# Shaping an antibody Fv against a DUF4258 domain protein

The target is a DUF4258 domain-containing protein from the Parcubacteria group, possibly just one domain of it. Every structure and binding outcome here comes from a prediction model, and none is measured.

Target sequence: MQKKNPLFPQKPALKWTMHVKGKMRFYGLSESRVKRVIAHPERAEAGIAPKTTAVMQPITKKGKITQEIWVMYQDKKTQRTIITAWRYPGKSPVRETIPIPGNIRDELQREGYLT

Starting heavy and light chains: VH: QVQLVQSGAEVKKPGSSVKVSCKASGYDYSNSVVHWVRQAPGQGLEWIGYIDTDSGDAEYNQKFKDKATITADESTNTAYMELSSLRSEDTAVYYCARGLGGILYWGQGTLVTVSS VL: DIQMTQSPSTLSASVGDRVTITCSASSSISDVHWYQQKPGKAPKLLIYTTSYLASGVPARFSGSGSGTEFTLTISSLQPDDFATYYCHQLYSSPPTFGQGTKVEVK

Co-folded model of the target and the binder:
């Protein structure tokens, strides 16, 4: 009858594409860092592509936010696909859209995520 | 503007080790990641690995995982790379590099010469 | 490993020439990054993600390509452009560089 423990739901299986691994190397982001941002976000927003989520953790030095780490993913049943990740210098404005770099936006366009 | 200053040139005997430092100075909007790249005399560039100085997480080119150990001290804004069991083939200029999105700011390089 | 092969290995040119350097990947990749290096100096990023100029890089530099074939173009070579150029991929582990293309005075 009860096959799942609803207080401790199963974590989705993470899918790491060659593409997102390339972005992680470009920005110097480990799998561990990306997992931490997903698990404990300070901000969670709708992503710029349909059915995506963008999450953020800041990096703070001496009490000031010096950068933000952003991860965009898509959930599909039991799988979470890590679509992209990047770093933003400083603190992004809270009332604005997510601070996605032009090269990341263009890649999402080319891969058919936008529209 | 960020400047990366590396430790001075080293002459080492085969079988010994060396630790190269890379200190960031000036105001830095770059990410917390420091990359290490080497260049043998007259040769091209070879990526060794990186460290995220905030988390201490490091990733290595498999070729160098038994050769190089990358560490950092965030309190002094300094990254380190230790090379072990030095061989003559390890003679190269070793660069650290840091920046936002790719490798934008490079240190001046540290020549490590391995000879008897 | 993905091998990056540049062509030509050495190129003699004069100020004002149009210079084209190619970079071929052994299998399909998403993009390349281009670096300039002068003797005794660290490499300098010119172009990231195939076609985006790095800050402070003159507009005479451009990049293009997709799949396995990528190019760096200097529309009108200047004295400051005599250097060695490297392409670099971060798509697959380990990241790899091309062997370099030396652009030297004719």
């Amino acid at each position: 009858m009860q096959k799942k423990n609803p207080l401790f739901p199963q974590k989705p299986a993470l899918k790491w594409t060659m593409h997102v691994k390339g972005k992680m190397r470009f920005y110097g982001l480990s799998e561990s860092r990306v997992k931490r941002v997903i698990a404990h976000p300070e901000r969670a927003e709708a992503g710029i592509a349909p059915k995506t989520t963008a999450v953020m953790q800041p990096i703070t030095k001496k009490g000031k936010i010096t950068q933000e780490i952003w991860v965009m993913y898509q959930d599909k049943k039991t799988q979470r696909t890590i679509i992209t990740a990047w770093r933003y210098p400083g603190k992004s404005p809270v009332r604005e859209t997510i601070p996605i770099p032009g090269n990341i936006r263009d890649e999402l366009q080319r891969e058919g995520y936008l529209t | 503007q960020v400047q990366l200053v590396q430790s001075g040139a080293e002459v080492k005997k085969p079988g010994s080790s060396v630790k190269v430092s890379c200190k960031a100075s000036g105001y830095d909007y770059s990410n917390s990641v420091v990359h290490w790249v080497r260049q043998a005399p007259g040769q091209g560039l070879e990526w060794i690995g990186y460290i995220d100085t905030d988390s201490g997480d490091a990733e290595y080119n498999q070729k160098f995982k038994d050769k190089a150990t990358i560490t950092a001290d965030e309190s002094t804004n300094t990254a380190y790379m230790e090379l072990s069991s030095l061989r003559s083939e390890d003679t190269a200029v070793y660069y650290c590099a840091r920046g936002l999105g790719g490798i934008l700011y490079w240190g001046q390089g540290t020549l490590v010469t391995v000879s008897s | 490993d993905i091998q990056m092969t540049q062509s030509p290995s050495t190129l003699s040119a004069s100020v004002g020439d149009r210079v084209t350097i190619t970079c071929s990947a052994s299998s399909s990749i998403s993009d390349v990054h281009w670096y300039q290096q002068k003797p005794g100096k660290a490499p300098k990023l010119l172009i990231y993600t195939t076609s985006y100029l790095a800050s402070g890089v003159p507009a005479r530099f451009s990049g293009s390509g997709s799949g396995t074939e990528f190019t760096l173009t200097i529309s009108s070579l200047q004295p400051d452009d005599f250097a060695t150029y490297y392409c670099h991929q971060l798509y697959s582990s380990p990241p790899t560089f091309g062997q370099g293309t030396k652009v030297e005075v004719k």

Numbering runs sequentially along each chain. Residues marked heavy or light are the binder's; all others are the target's.

The starting design gathers around the target helix carrying Arg25 and Phe26. Light His33, Tyr48 and Leu90 surround Phe26, whose backbone hydrogen-bonds to that of heavy Gly102. Acidic residues in heavy CDR-H2 pair with target Arg25, Arg33, Arg36 and Arg87.

Each design is built from the best so far, called the reference, and compared with it. Its swaps carry forward only if it becomes the new reference.

## The heavy loops and the light-chain rim

Q: Heavy Asn31 rests on Arg87, heavy Asp57 binds Ser30 and Arg36, and light Tyr91 contacts Met18 and Arg25. Would heavy N31T and D57E with light Y91I hurt binding?

A: Yes, they are predicted to hurt. Light Ile91 keeps the tyrosine's contacts, but heavy Thr31 leaves Arg87 and heavy Glu57 loses the Arg36 salt bridge, making the heavy swaps the likelier cause.

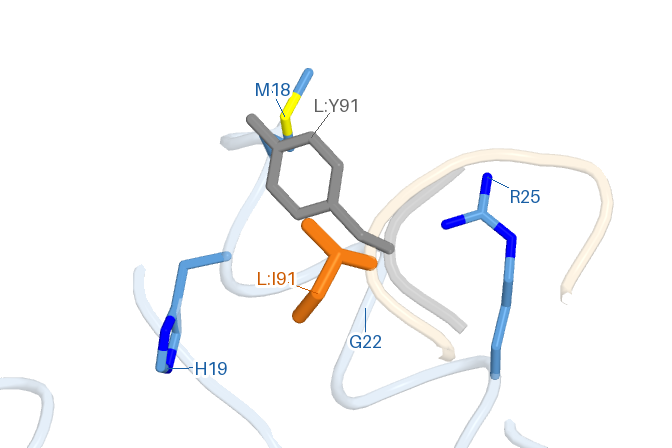
Light Y91I beside target Met18 and Arg25, with the old side chain gray, the new one orange and target residues blue. In every panel, a dashed line is a polar contact in that particular model; the text follows the consensus of the predictions, so the two can differ.

Q: Heavy Asp54 pairs with Arg33, heavy Leu100 lies against Arg87 and Pro89, heavy Leu104 has no lasting contact, and light Ser30 grazes His19. How would heavy D54E, L100S and L104Q with light S30D change the interaction?

A: They would greatly strengthen it in the model, giving a new reference. The pose shifts: heavy Glu54 reaches Arg36, heavy Asp52 and Asp57 gain hydrogen bonds to target Ser30 and Ser32, and light Asp30 pairs with Lys23. Heavy Ser100 retains only Arg87, while heavy Gln104 stays clear. A smaller residue at heavy 100 may permit this reseating, though the credit is shared.

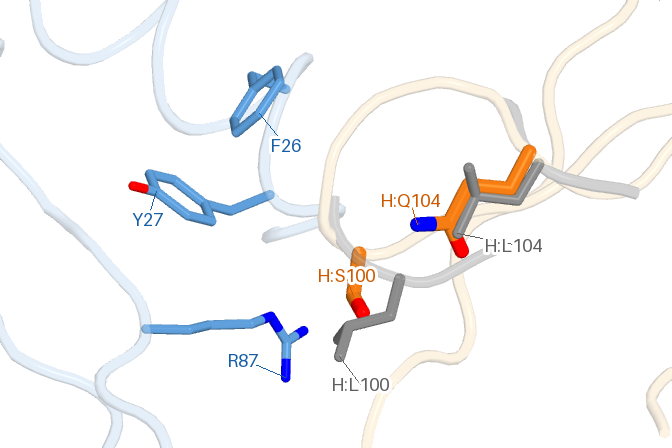
Heavy L100S and L104Q with target Phe26, Tyr27 and Arg87, the old binder overlaid on the new pose.

Q: Heavy Ser100 touches Arg87, and light Asp30 pairs with Lys23 near Glu107. What do heavy S100L and light D30F do to binding?

A: They sharply impair predicted binding. Heavy Leu100 regains Pro89 and light Phe30 leans on Glu111, but salt bridges to Lys23 and Arg36 disappear. Added hydrophobic contact seems poor compensation on this charged surface.

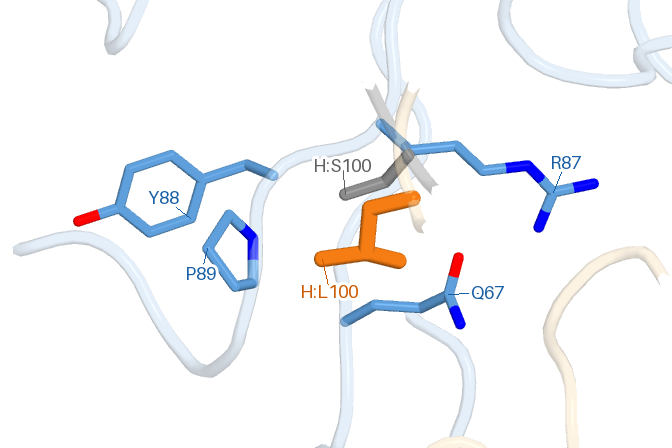
Heavy S100L near target Arg87 and Pro89, the old binder overlaid on the new pose.

Q: Heavy Ser30 contacts Ile59 and Arg87, Ser55 brushes target Ser30 and Ser32, Gly101 grazes Phe26, and Gly102 bonds to its backbone. Would heavy S30R, S55I, G101W and G102D hurt?

A: Yes, badly, the model predicts. No reliable pose emerges, so contacts cannot identify a culprit. Arginine near the basic Lys61 and Arg87, or aspartate crowding Phe26, could be responsible.

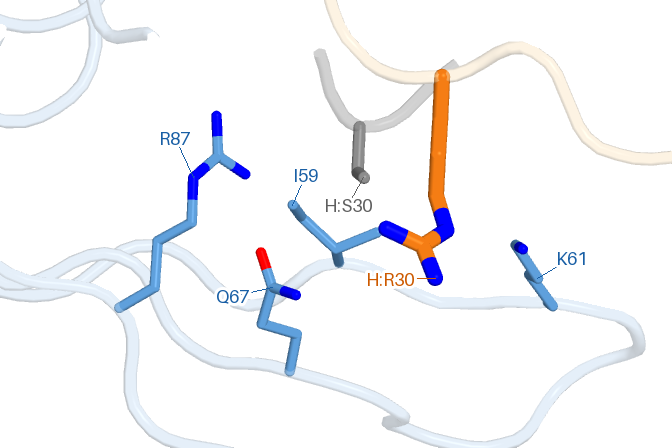
Heavy S30R modelled on the earlier pose, near target Ile59, Lys61 and Arg87.

Q: Heavy Tyr29 has no stable contact, while light Tyr91 rests on Met18 and bonds to Arg25 through its backbone. How would heavy Y29S and light Y91R change the interaction?

A: They are expected to strengthen it, and this design becomes the reference. Light Arg91 preserves both contacts and adds a salt bridge to Glu111, a plausible benefit. Heavy Ser29 only skims Arg33, but neighbouring heavy Asn31 now meets Gly28, so either swap may contribute.

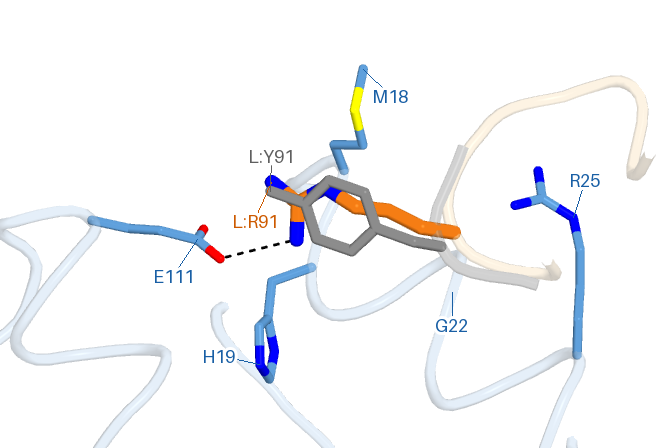
Light Y91R among target Met18, Arg25 and Glu111.

## CDR-H2 and the target's arginines

Q: Heavy Glu54 now bridges Arg33 and Arg36, and heavy Ser100 sits against Arg87. What do heavy E54D and S100L do to binding?

A: They strongly impair modelled binding. The pose moves, the shorter heavy Asp54 keeps Arg33 but misses Arg36, and heavy Leu100 again reaches Pro89. Heavy Asp52 stops packing against target Ser30, suggesting that the earlier reseating is partly undone.

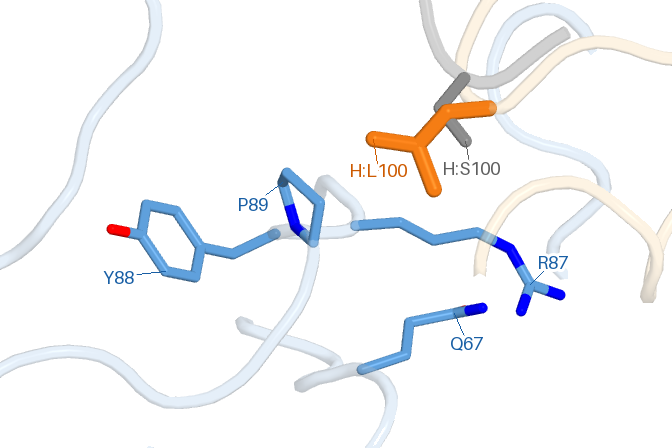
Heavy S100L beside target Gln67, Arg87 and Pro89, the old binder overlaid on the new pose.

Q: Heavy Asp52 hydrogen-bonds to target Ser30, and heavy Ser55 lightly touches target Ser30 and Ser32. Would heavy D52E and S55A hurt?

A: Yes, a large loss is predicted. Heavy Glu52 forms salt bridges with Arg33 and Arg87, and heavy Ala55 grazes Arg33 and Arg36. However, the binder shifts and heavy Ser30 releases Ile59 and Arg87. The short aspartate's fit probably matters more than extra charge pairs.

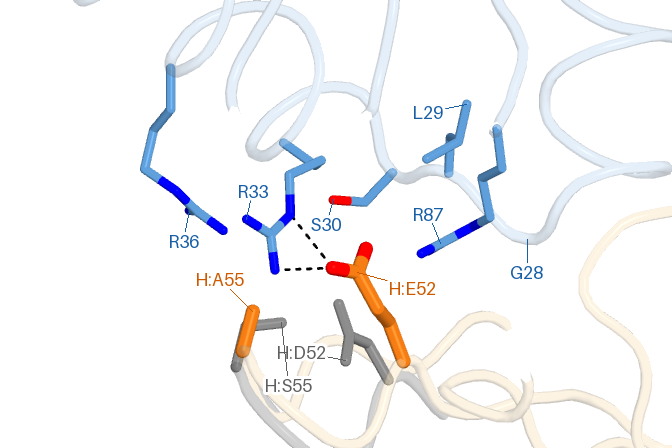
Heavy D52E and S55A near target Ser30, Arg33 and Arg87, the old binder overlaid on the new pose.

## Around the Phe26 helix

Q: Heavy Gly102 and light His33 hold Phe26, while light Ser92 skims Arg25. How would heavy G102I with light H33I and S92Y change the interaction?

A: They would weaken it severely, by prediction. The model cannot place the binder with confidence. A branched side chain replacing glycine may obstruct the close backbone approach to Phe26, though the light swaps could also interfere.

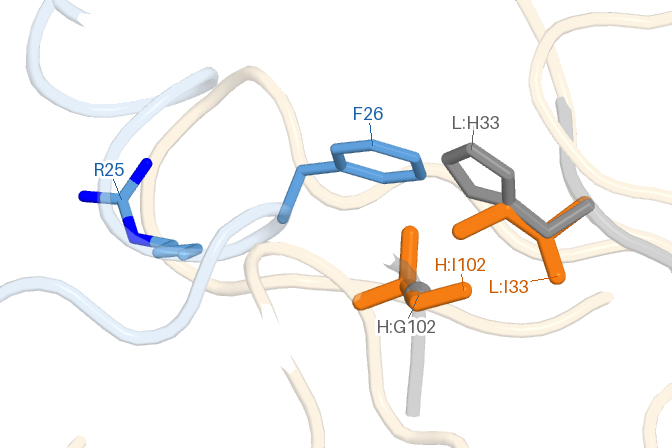
Heavy G102I and light H33I modelled on the earlier pose, around target Arg25 and Phe26.

Q: Heavy Gly102 bonds to the Phe26 backbone, and light Asp30 now lies near the like-charged Glu107 and Glu111. What do heavy G102T and light D30I do to binding?

A: They greatly impair computed binding, leaving no dependable pose. Removing an acid from beside glutamates should ease repulsion, so suspicion falls more on the branched threonine.

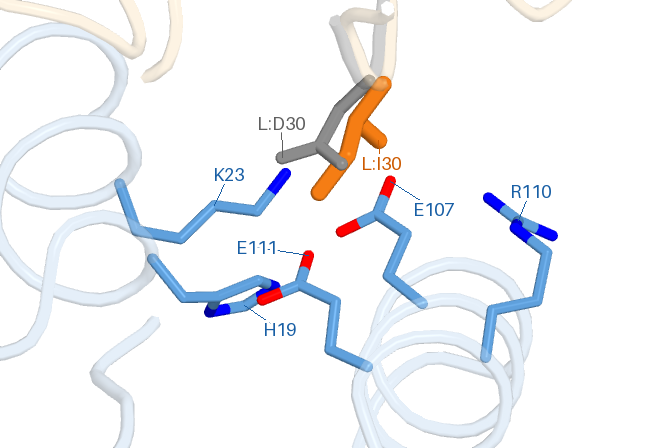
Light D30I modelled on the earlier pose, near target Lys23, Glu107 and Glu111.

## Light CDR-L3 and the heavy loops near Arg87

Q: Heavy Ser29 skims Arg33, heavy Ser100 meets Arg87, and light Arg91 contacts Met18, Arg25 and Glu111. Would heavy S29Y and S100L with light R91Y hurt?

A: Yes, they are predicted to hurt greatly. Heavy Tyr29 finds Thr66, heavy Leu100 touches Pro89, and light Tyr91 gives up Glu111. The pose shifts, restoring heavy Asp52's original arginine partners. This design is the previous reference with only heavy Leu100 put back, which strengthens the case against that leucine.

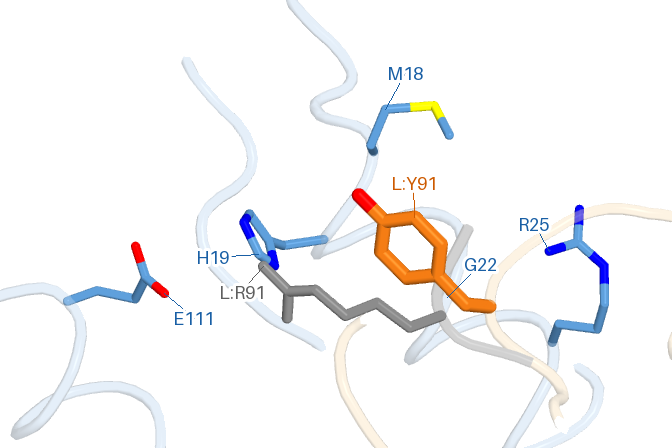
Light R91Y beside target Met18, Arg25 and Glu111.

Q: Heavy Ser30 contacts Arg33, Ile59 and Arg87, heavy Asn31 meets Gly28, heavy Ser32 is free, and light Arg91 pairs with Glu111. How would heavy S30T, N31F and S32A with light R91N change the interaction?

A: They would weaken it greatly in the model. Heavy Thr30 and Ala32 make only glancing contacts, and heavy Phe31 makes no lasting one. Light Asn91 keeps Met18 and Arg25 but not Glu111. The loosened CDR-H1 is a likely cause.

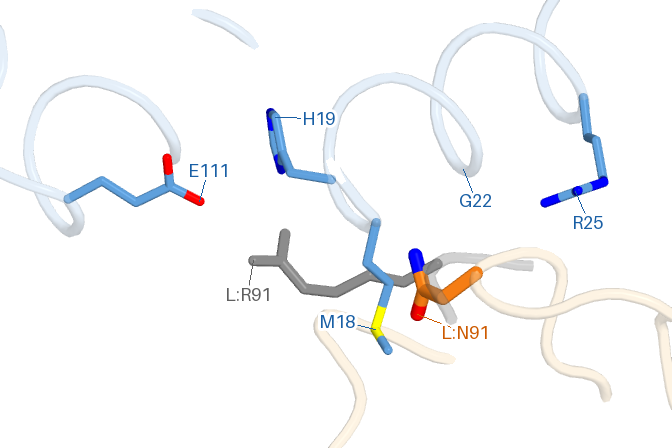
Light R91N near target Met18, Arg25 and Glu111.

Q: Heavy Asn31 lies on Gly28, heavy Ser100 on Arg87, and light Ser93 just reaches Arg25. What do heavy N31L and S100P with light S93T do to binding?

A: They impair predicted binding by a wide margin. Heavy Leu31 merely brushes Lys61, heavy Pro100 trades Arg87 for Pro89, and light Thr93 changes little. The binder moves and loses contacts made by heavy Ser30 and Asp52, suggesting that this seating favors the small polar residues.

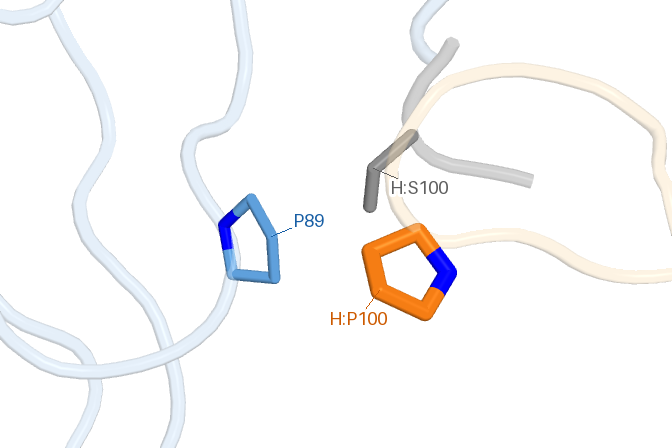
Heavy S100P beside target Pro89, the old binder overlaid on the new pose.

## Arg25, Phe26 and their surroundings

Q: Heavy Tyr27 and Ser32 lack steady contacts, while heavy Glu59 pairs with Lys21 and Arg25 near Glu31. Would heavy Y27V, S32P and E59F hurt?

A: Yes, the expected loss is large, and no convincing pose appears. Phenylalanine cannot replace the glutamate's salt bridges, and the other swaps may distort CDR-H1.

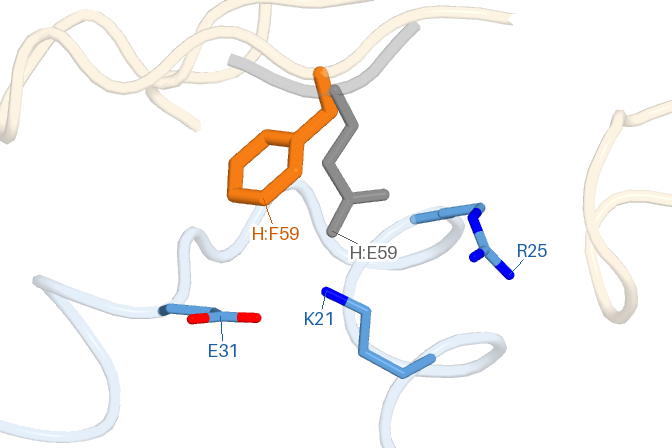
Heavy E59F modelled on the earlier pose, near target Lys21, Arg25 and Glu31.

Q: Heavy Tyr27 stays off the target, heavy Ser100 touches Arg87, and heavy Gly102 bonds to Phe26. How would heavy Y27S, S100W and G102W change the interaction?

A: They would drastically weaken it, according to the model, which settles on no trustworthy pose. The tryptophans probably overfill positions where enlargement has already accompanied losses.

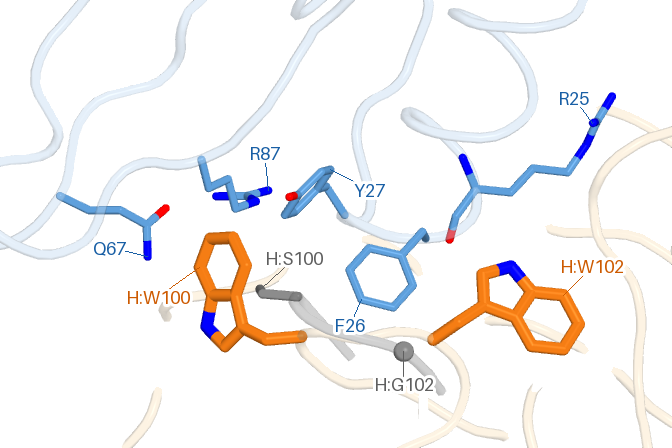
Heavy S100W and G102W modelled on the earlier pose, near target Phe26, Tyr27 and Arg87.

Q: Heavy Gly102 meets the Phe26 backbone, and light Asp31 sits near the like-charged Glu107. What do heavy G102S and light D31N do to binding?

A: They substantially impair computed binding. Heavy Ser102 keeps the backbone bond and also presses against Phe26, while light Asn31 hydrogen-bonds to Glu107. These contacts do not explain the loss, though even serine may strain a site suited to glycine.

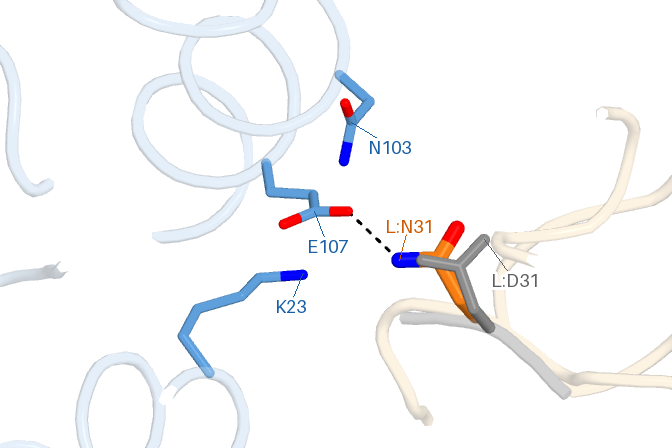
Light D31N near target Lys23, Asn103 and Glu107.

Q: Heavy Ala58 has no steady contact, heavy Gly101 grazes Phe26, and light Arg91 engages Met18, Arg25 and Glu111. Would heavy A58T and G101W with light R91V hurt?

A: No, they should actually help, the model predicts, and this becomes the reference. Heavy Trp101 nestles among Phe26, Tyr27, Gln67, Arg87 and Pro89, while heavy Thr58 stays clear. Light Val91 keeps Met18 and Arg25, showing that the Glu111 bridge is dispensable here. The broad indole ring probably drives the gain, so its earlier failure alongside heavy G102D likely reflects the accompanying swaps.

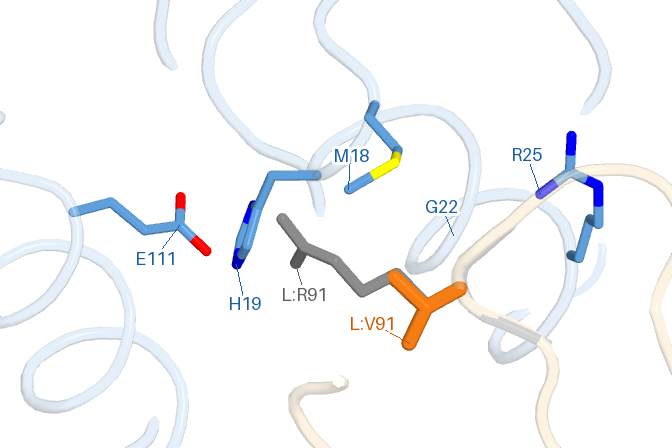
Light R91V beside target Met18, Arg25 and Glu111.

## The polar edges

Q: Heavy Ser29 brushes Lys61, and heavy Asp57 hydrogen-bonds along target Ser30, Glu31 and Ser32. How would heavy S29T and D57P change the interaction?

A: They are predicted to weaken it. Heavy Thr29 skims Arg33, heavy Asp28 loses its Lys61 salt bridge, and heavy Pro57 loses touch with the target. Proline has no carboxylate to accept hydrogen bonds at the start of this helix, which likely explains the drop.

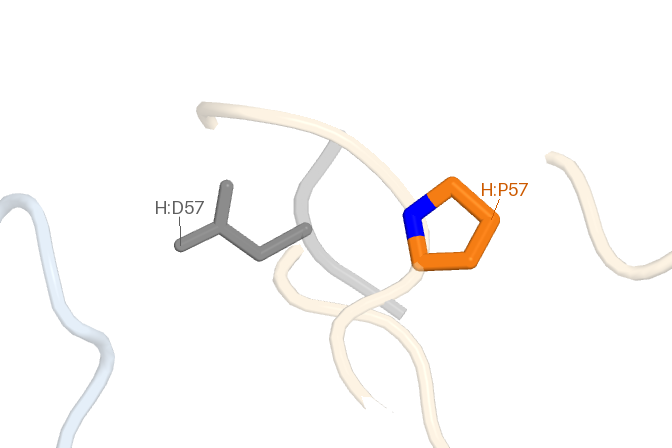
Heavy D57P, the old binder overlaid on the new pose, with no target residue near enough to draw.

Q: Heavy Ser30 contacts Ile59, Gln67 and Arg87, heavy Gly102 bonds to Phe26, and light Asp30 lies by Glu107 and Glu111. What do heavy S30D and G102I with light D30H do to binding?

A: They severely impair predicted binding, and the pose becomes uncertain. Blame cannot be separated, but every design replacing heavy Gly102 fares far worse than its reference.

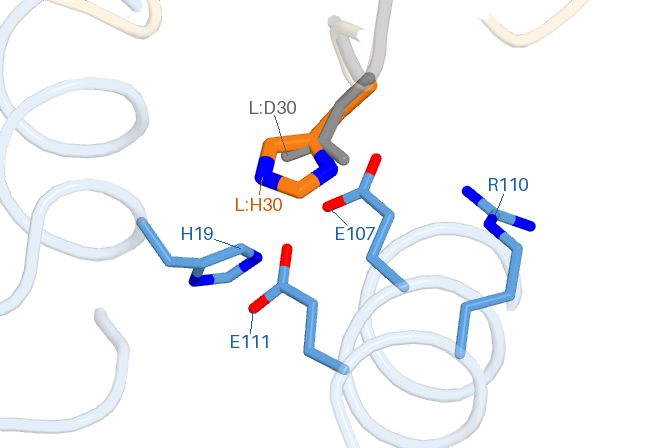
Light D30H modelled on the earlier pose, near target His19, Glu107 and Glu111.

## What this target wants

The best design carries heavy Y29S, D54E, A58T, L100S, G101W and L104Q with light S30D and Y91V. Its predicted binding is far better than the start's, with a confidently modelled interface.

Final sequences: VH: QVQLVQSGAEVKKPGSSVKVSCKASGYDSSNSVVHWVRQAPGQGLEWIGYIDTESGDTEYNQKFKDKATITADESTNTAYMELSSLRSEDTAVYYCARGSWGIQYWGQGTLVTVSS VL: DIQMTQSPSTLSASVGDRVTITCSASSSIDDVHWYQQKPGKAPKLLIYTTSYLASGVPARFSGSGSGTEFTLTISSLQPDDFATYYCHQLVSSPPTFGQGTKVEVK

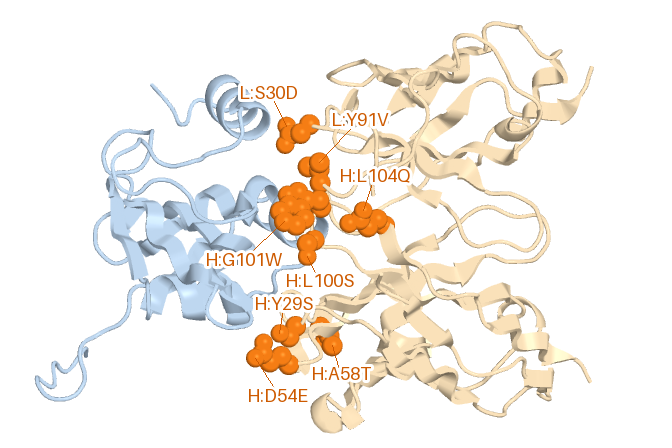
The final complex, target pale blue and binder pale orange, with side chains that differ from the start as orange spheres.

The predictions favor a small, large, small pattern in CDR-H3: heavy Ser100 against Arg87, Trp101 between the target's aromatic residues and Pro89, and Gly102 at the Phe26 backbone. Light His33, Tyr48 and Leu90 complete the packing around Phe26. Light 91 is more accommodating, since every residue tried there keeps the Met18 contact and the backbone bond to Arg25.

In CDR-H2, they favor acids of the appropriate reach: heavy Asp52 and Asp57 for target Ser30 to Ser32, heavy Glu54 for Arg36, and heavy Glu59 for Arg25. Small polar heavy Ser30 and Asn31 suit the surface around Ile59, Arg87 and Gly28.

Although the swaps come in groups, the predictions argue against any side chain at heavy 102, bulk or proline at heavy 100, hydrophobic residues at heavy 31, and extra salt bridges that pull the binder out of this seating.